Interviewer: The target is a 3-keto-disaccharide hydrolase domain-containing protein from Planctomycetia.

Target sequence: MRLAACCLVAAVLGWTPGADAPGSDAPAPAGWIDLMKPEAWKKVDPGWIVTDRVSLDPEKATKLKAEKAAGGTIWVNGDKGRIADLYTRASFGDCDVHVEFMVAKNSNSGVKLQGVYEIQFIDRTPPKEPTGDSMGGIYPRADTTPNYHHIDKGIAPKANAGRPAGEWNTLDLTWRAPRFGADGKKSANAAVVRAVLNGQVIHENQELRTPTGNNYPKAETPTGPLMLQADHGPVAFRAVRIRPTK

Starting minibinder: SLLDRFRGLTEDEQDDIINALIDFLNANRPDDPELASLLHAYSKSRDPVRALARAVESLRDPRIRSKLRIALGEGESPAERARALREVGEIAR

Modelled complex:
């Protein structure tokens, strides 16, 4: 069943999704690059399960249940939910990104613009005050010594828009890469121009002064790969698309 | 060591212990500084067993550290490990 393909096409074109999508792989809309194929990525861990159906494991909500299926279009990050991350072969600057994802209970994942600016995917009881570690947040900066710890709170999403574990989320993201002058010095910060999670705006015109996480000391660049985090817990992706805009 | 004891358990036992700990931490005010460090160690580690063992050994309160060592693997039975988690909750209140 190709319900995901129908939803993806309708969402990208601004249509309300219906259950009418045929069982075909719809082509990406004009200007969009479909990343749900092995050749899009530098390395695809052999542990990725390509399936037509995924759910929480009925015996353990902390795991996803999926079986390999011919013609499947959903990628699940293995039996244990800890396999190597995905980095695109191509590098991107300014872009639009569309991601449809599911996490198991207590799991976390994320998407990184240019490999170093993370939007957090997580299933966790929300704190009283959301942070960048909340679902859809711009991830905090972190040091690794003596143990991995956040050194700030990152940037909280404007809304608690995440769906429960085992349900599909849709993230639509407009990204501006950092700018550099002729002297090589940064002349403008990177920005999440707009992020919409499950139909709710979670970021708007939000500048990032540095990379996120323990990448924050790294030199910034005008382009970099899109990264999907797969080594921190069970996650599934049913649609990942990118449209370069500069 | 705690790491050795934890790694000596089956993968299913490790998963059960880790998720019982995560559920406990979420229920007992995830904004508590000592307990929050364990959530951070777990959530961003490729090797959560090692990360949790190290984080527990770095805790400042020796009573909490001792009970969490039991909960993560020094306790021989599921009941002993579950009791140790309840005792951490009593200390942390």
């Amino acid at each position: 069943m190709r319900l995901a393909a129908c939803c993806l096409v309708a969402a990208v074109l601004g249509w309300t999704p219906g259950a009418d999508a045929p069982g075909s792989d719809a082509p990406a809309p004009a200007g969009w690059i479909d990343l749900m194929k092995p050749e899009a990525w530098k390395k695809v861990d052999p542990g990725w399960i390509v399936t037509d159906r995924v759910s929480l494991d009925p015996e353990k909500a902390t795991k996803l249940k999926a079986e390999k299926a011919a013609g499947g279009t959903i990628w699940v990050n293995g039996d244990k939910g800890r396999i190597a991350d995905l980095y695109t072969r191509a590098s991107f600057g300014d872009c639009d990104v569309h991601v449809e994802f599911m996490v198991a209970k207590n799991s976390n994942s994320g998407v990184k613009l240019q490999g170093v600016y993370e939007i957090q995917f997580i299933d966790r009881t929300p704190p009283k005050e959301p942070t960048g570690d909340s679902m859809g947040g711009i991830y905090p900066r972190a040091d690794t010594t003596p143990n991995y710890h956040h050194i700030d709170k990152g940037i909280a999403p404007k809304a608690n828009a995440g769906r429960p574990a085992g349900e599909w989320n849709t993230l639509d993201l407009t990204w501006r890469a950092p700018r550099f002058g002729a002297d090589g010095k940064k002349s403008a910060n990177a920005a999440v121009v707009r992020a919409v999670l499950n139909g709710q705006v979670i970021h708007e015109n939000q500048e990032l002064r540095t990379p996120t996480g323990n990448n924050y000391p790294k030199a910034e660049t005008p382009t970099g790969p899109l990264m999907l985090q797969a080594d921190h817990g069970p996650v599934a992706f049913r649609a990942v698309r990118i449209r370069p805009t500069k | 060591s705690l790491l050795d004891r934890f790694r000596g358990l089956t993968e299913d036992e490790q998963d059960d212990i880790i998720n019982a700990l995560i559920d406990f931490l979420n229920a007992n005010r995830p904004d508590d500084p000592e307990l929050a460090s364990l959530l951070h160690a777990y959530s961003k580690s490729r090797d959560p067993v090692r990360a949790l063992a190290r984080a527990v050994e770095s805790l400042r309160d020796p009573r909490i550290r001792s009970k969490l060592r039991i909960a993560l693997g020094e306790g021989e039975s599921p009941a002993e490990r579950a009791r140790a988690l309840r005792e951490v909750g009593e200390i942390a209140r």

Designer: Every structure and effect on binding here is a computed estimate, plausible but never measured.

Interviewer: The first mutant of the binder has glutamate in place of Asp16, tryptophan in place of Asn26 and asparagine in place of Ser45. What happens?

Designer: Asp16 forms a salt bridge with target Lys60, while the other two only graze the target. The mutant is a poorer predicted binder, so the starting design remains the current lead. The binder shifts, and Trp26 settles against target Ile122, Arg124, Pro127 and Asp133, but Glu16 loses the salt bridge, which may outweigh that gain.

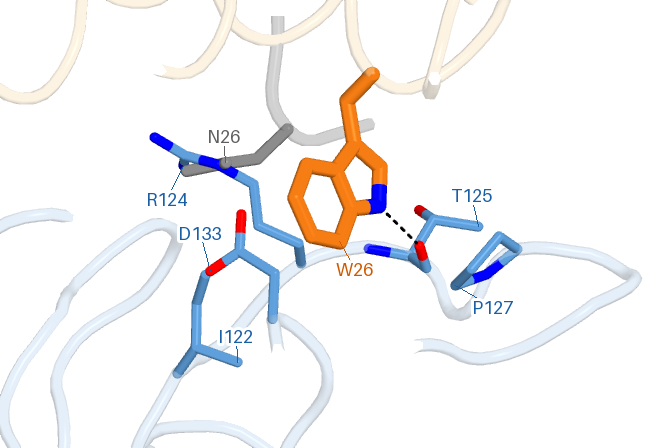
Tryptophan in place of Asn26 near target Ile122, Arg124, Pro127 and Asp133, with the old side chain gray, the new orange and target residues blue. In every panel, a dashed line is a polar contact in that particular model; some don't hold up in repeat predictions, and the text doesn't count them.

Interviewer: What about valine in place of Ile22 and glutamate in place of Tyr42?

Designer: Ile22 rests against target Asn106, and Tyr42 hydrogen-bonds to target Arg82. Predicted binding is essentially unchanged, and neither mutation is kept. Valine still reaches Asn106 and glutamate forms a salt bridge with Arg82, apparently an even trade.

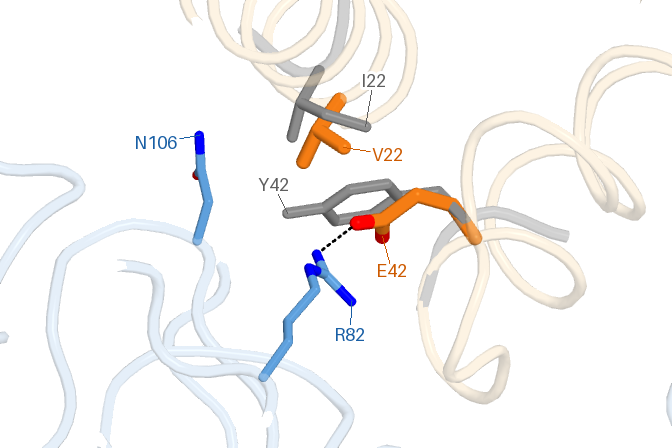
Valine in place of Ile22 and glutamate in place of Tyr42, with target Arg82 and Asn106.

Interviewer: And tyrosine in place of Asn19, asparagine in place of Asp23 and methionine in place of Ala55?

Designer: Asn19 touches target Thr62, Asp23 pairs with target Lys105, and both hydrogen-bond to target Asn106. Ala55 has no steady partner. These mutations are expected to reduce affinity sharply and are discarded. No reliable bound arrangement emerges, so blaming the lost charge at 23 is only a guess.

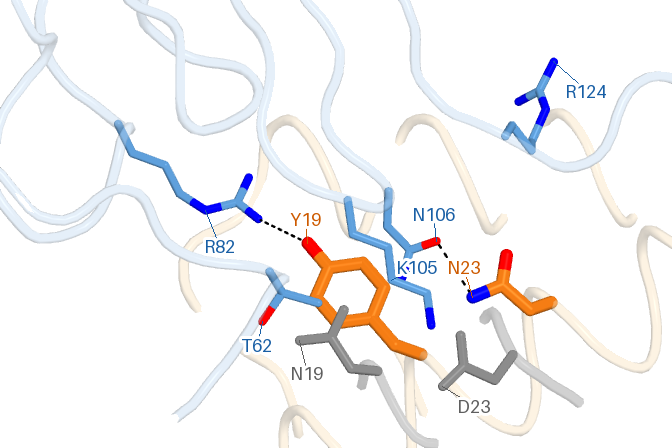
Tyrosine in place of Asn19 and asparagine in place of Asp23, near target Thr62, Lys105 and Asn106.

Interviewer: How does asparagine in place of both Ser37 and Ser43 fare?

Designer: Ser37 makes no lasting contact, and Ser43 brushes target Asn108 and His232. The pair is predicted to strengthen binding, making this the current lead. Asn37 lies against target His149, and Asn43 takes over from binder Tyr42 in hydrogen-bonding to target Arg82. Longer reach may help at either position.

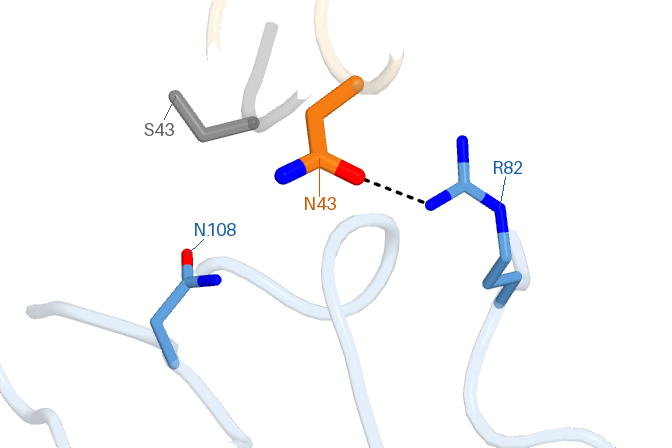
Asparagine in place of Ser43, with target Arg82 and Asn108.

Interviewer: Next, leucine in place of Glu11, valine in place of Ala41 and alanine in place of Arg54?

Designer: Glu11 makes a salt bridge with target Lys80, while Ala41 and Arg54 skim target Tyr148 and Asn147, respectively. This is a poorer predicted binder and is dropped. None of the replacements holds a contact, and binder Lys44 loses touch with Tyr148. The missing salt bridge plausibly contributes.

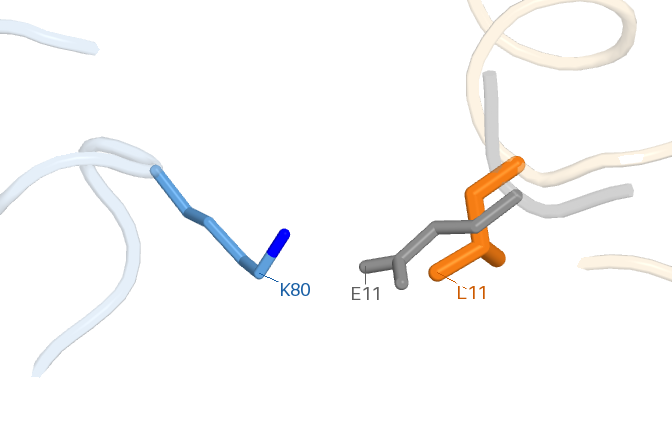
Leucine in place of Glu11, with target Lys80.

Interviewer: What of serine in place of Asn19, asparagine in place of Asp23 and glutamate in place of Ala55?

Designer: Asn19 and Asp23 still engage the target's Thr62, Lys105 and Asn106 patch, and Ala55 grazes target Asn147. The set is predicted to weaken binding greatly, so the current lead stands. The binder cannot be placed with confidence. Both mutants that neutralize Asp23 behave this way, suggesting its charge matters, though both also alter positions 19 and 55.

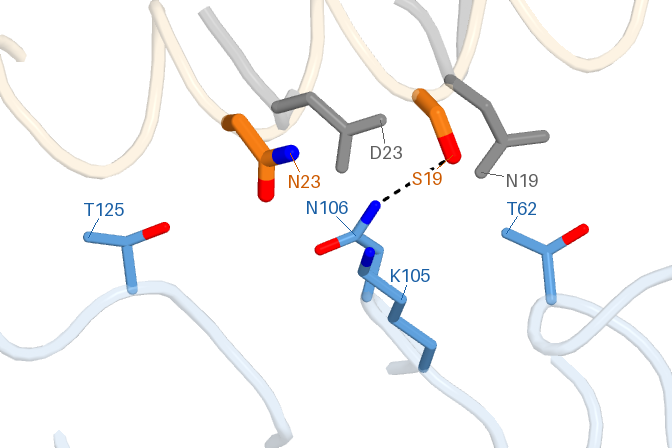
Serine in place of Asn19 and asparagine in place of Asp23, near target Thr62, Lys105 and Asn106.

Interviewer: And glutamine in place of Glu11, serine in place of Asp31 and tyrosine in place of Asn37?

Designer: Glu11 pairs with target Lys80, Asp31 just reaches target Pro127, and Asn37 meets target His149. The result is a much poorer predicted binder, and it is set aside. There is no trustworthy complex to inspect, but lost charge at 11 or added bulk at 37 could be responsible.

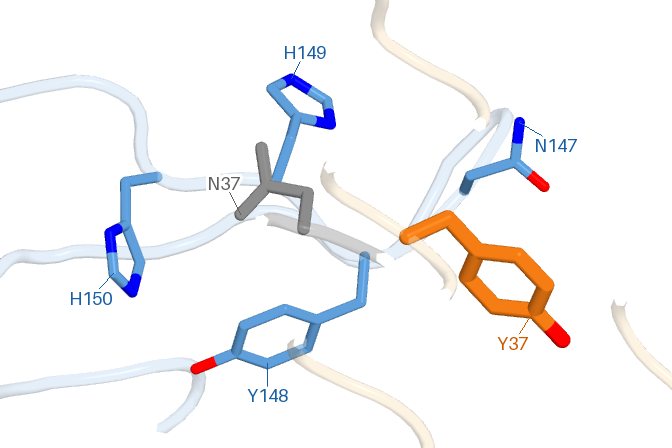
Tyrosine in place of Asn37, beside target Asn147 through His150.

Interviewer: How about histidine in place of Asn19 and glutamate in place of Asn26?

Designer: Asn19 contacts target Thr62 and Asn106, and Asn26 leans on target Arg124. The mutations are expected to reduce affinity substantially and are not kept. Both new residues retain those partners, and Glu26 adds a hydrogen bond to target Thr125. Binder Asp23 loses its bond to Asn106, but the contacts hardly explain so large a drop.

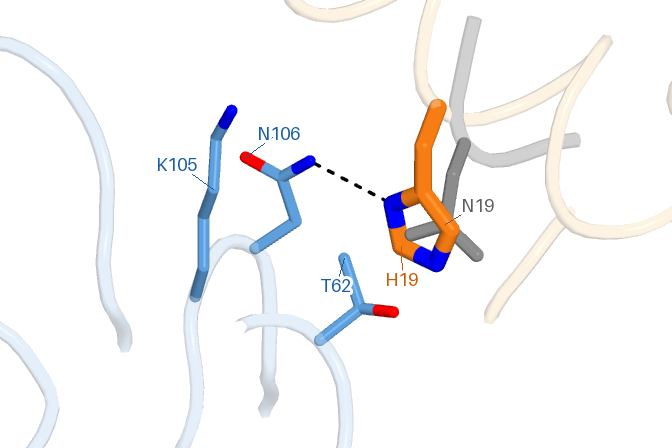
Histidine in place of Asn19, with target Thr62, Lys105 and Asn106.

Interviewer: What follows from aspartate in place of Pro30, leucine in place of Ser45 and glutamine in place of Ala55?

Designer: Of the three, only Ala55 reaches the target, lightly, at Asn147. Together they are expected to enhance affinity, and this mutant becomes the current lead. The binder repositions, with Leu45 against target Tyr148 and its backbone hydrogen-bonded to target His232. Gln55 lies along Asn147 and Tyr148, bonding to the latter's backbone, and binder Asp15 gains a salt bridge with target Lys63. Asp30 stays free, so enclosing the tyrosine seems the likelier benefit.

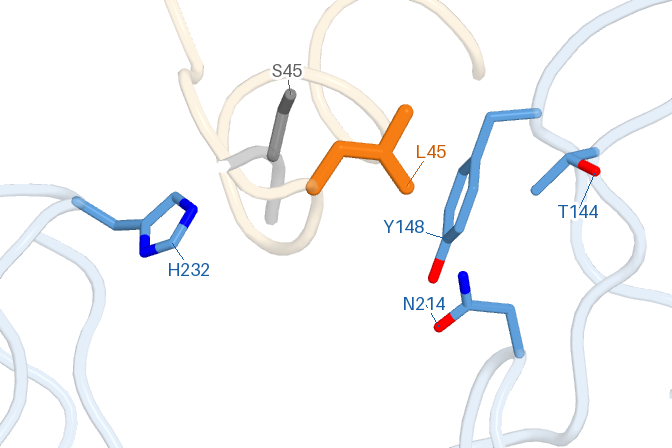
Leucine in place of Ser45, with target Thr144, Tyr148, Asn214 and His232.

Interviewer: And lysine in place of Arg54 with glycine in place of Ser58?

Designer: Arg54 now has no stable contact, and Ser58 hydrogen-bonds to target Asn147. This is a better predicted binder and takes over as the current lead. Gly58 bonds to Asn147 through its backbone and Lys54 remains unengaged, which leaves the gain unexplained.

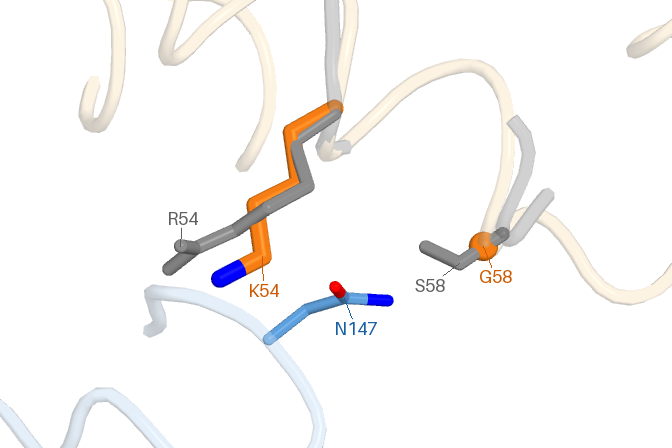
Lysine in place of Arg54 and glycine in place of Ser58, with target Asn147.

Interviewer: What about phenylalanine in place of Asn37 and tyrosine in place of Gln55?

Designer: Both original amides sit against the target loop from Asn147 to His149. Replacing them is predicted to weaken binding severely, so they stay. The mutant has no dependable placement. Aromatic rings may crowd this loop, which would also fit the earlier tyrosine at 37.

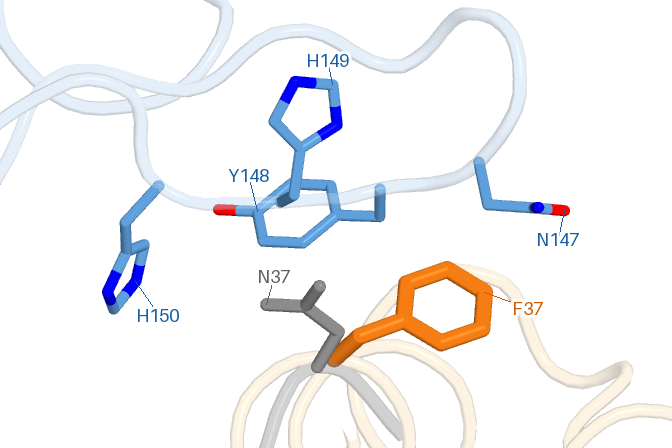
Phenylalanine in place of Asn37, beside target Asn147 through His150.

Interviewer: Then arginine in place of Lys44 and phenylalanine in place of Pro48?

Designer: Lys44 forms a salt bridge with target Glu118, lies against target Tyr139, and hydrogen-bonds to the target's Gln120, Gln229 and Ser109 backbone. Pro48 rests on target His232. The mutant is a far poorer predicted binder and is discarded. How it would dock is uncertain. Arginine's broad tip may not fit lysine's polar pocket, or phenylalanine may clash.

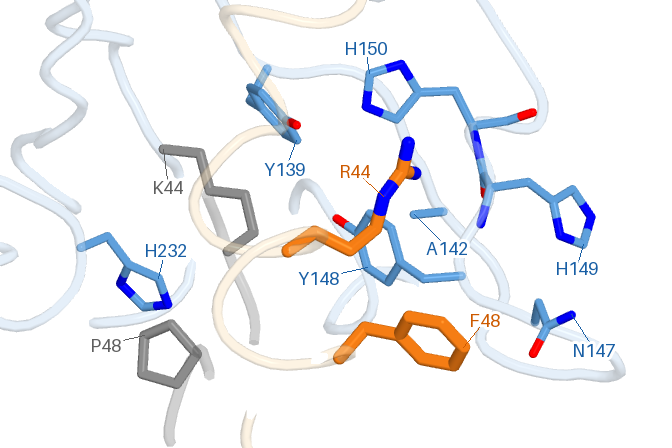
Arginine in place of Lys44 and phenylalanine in place of Pro48, near target Tyr139, Tyr148 and His232.

Interviewer: How do tryptophan in place of Glu11 and asparagine in place of His40 do?

Designer: Glu11 only brushes target Lys80 at this stage, while His40 nestles against target Tyr148 and His150. The pair is expected to reduce affinity markedly, leaving the current lead unchanged. Trp11 touches Lys80 and Asn40 hydrogen-bonds to His150, but no longer meets Tyr148. The binder shifts, gaining some contacts while its Arg29, Asn43 and Lys44 lose bonds to target Asp133, Gln229 and Ser109, respectively. That disruption may explain the decline.

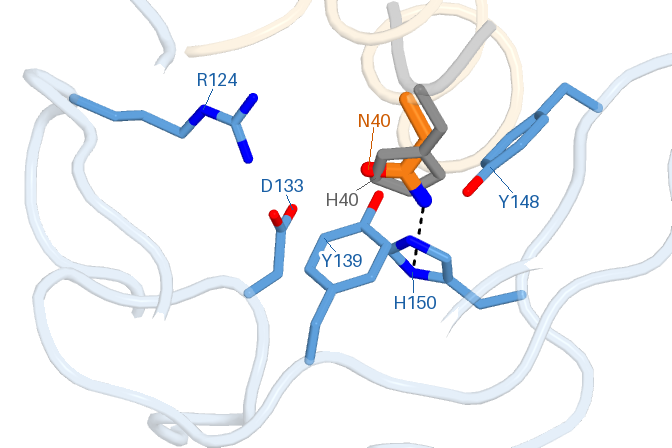
Asparagine in place of His40, with target Asp133, Tyr148 and His150.

Interviewer: And aspartate in place of Asn19, glutamate in place of Ala27 and proline in place of Arg46?

Designer: Asn19 now only skims target Lys60 and Thr62, Ala27 lacks a steady partner, and Arg46 grazes target His232. The combination is predicted to strengthen binding and becomes the current lead. Asp19 makes a salt bridge with Lys60 and a hydrogen bond to Thr62. The other two add no contacts, so charge pairing is a likely contributor, though proline might also stiffen the binder's loop.

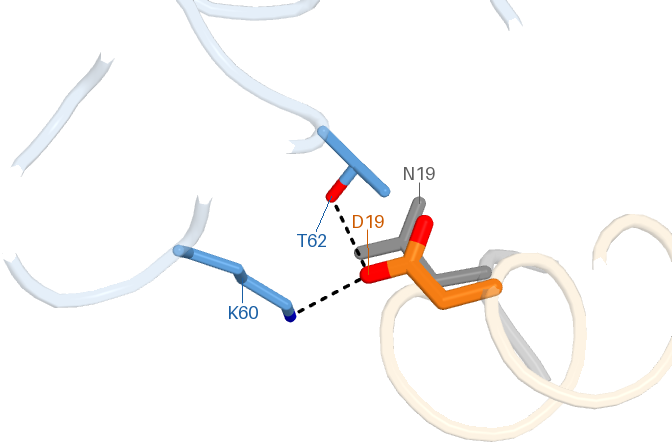
Aspartate in place of Asn19, with target Lys60 and Thr62.

Interviewer: What about proline in place of Asp16 and phenylalanine in place of Asn43?

Designer: Asp16 pairs with target Lys60, and Asn43's backbone hydrogen-bonds to target Asn108, Gln229 and His232. This mutant is a poorer predicted binder and is not kept. Phe43 reaches target Ile122 but loses the bond to Asn108. Pro16 gives up its salt bridge, as does binder Asp23, so a looser hold on the target's lysines may be the cause.

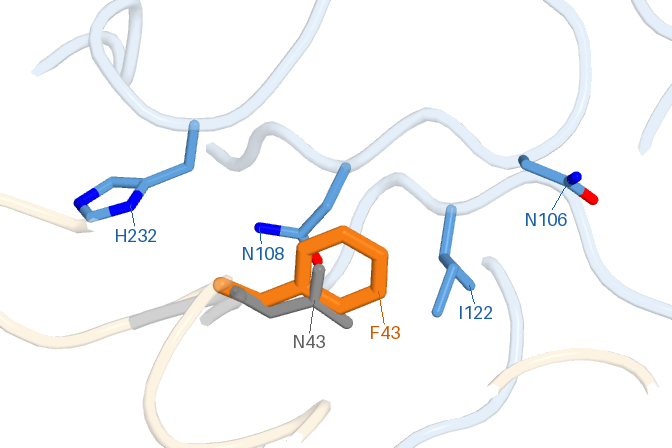
Phenylalanine in place of Asn43, with target Asn108, Ile122 and His232.

Interviewer: Which design is best overall?

Designer: The one carrying Asp19, Glu27, Asp30, Asn37, Asn43, Leu45, Pro46, Lys54, Gln55 and Gly58, a far better predicted binder than the start.

Final sequence: SLLDRFRGLTEDEQDDIIDALIDFLNENRDDDPELANLLHAYNKLPDPVRALAKQVEGLRDPRIRSKLRIALGEGESPAERARALREVGEIAR

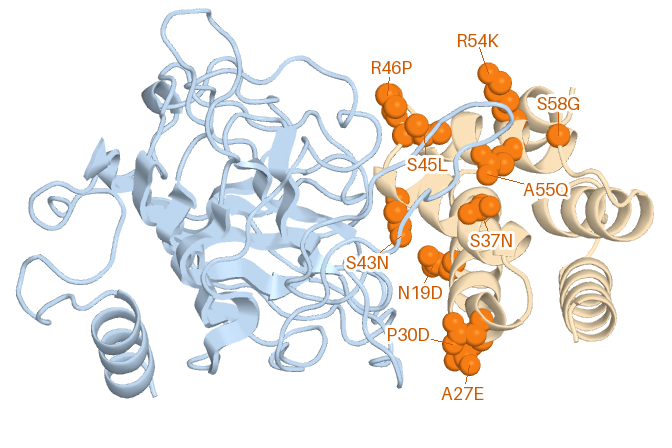
The final complex, with the target pale blue, the binder pale orange and mutated side chains as orange spheres.

Interviewer: What does this target want from a binder?

Designer: The predictions favor an acidic face on the binder's second helix, with Glu11, Asp15, Asp16, Asp19 and Asp23 meeting the target's loop lysines. They favor lysine at 44 reaching target Glu118, flanked by backbone hydrogen bonds from positions 42, 43 and 45, and proline at 48 against target His232. Along the target loop from Asn147 to His150, they prefer amides at 37 and 55, histidine at 40 and leucine at 45.

They disfavor removing the acids at 11, 16 and 23, placing aromatics at 19, 37 or 55, and enlarging 44 and 48. Since every mutant combines mutations, each single-position preference remains an inference.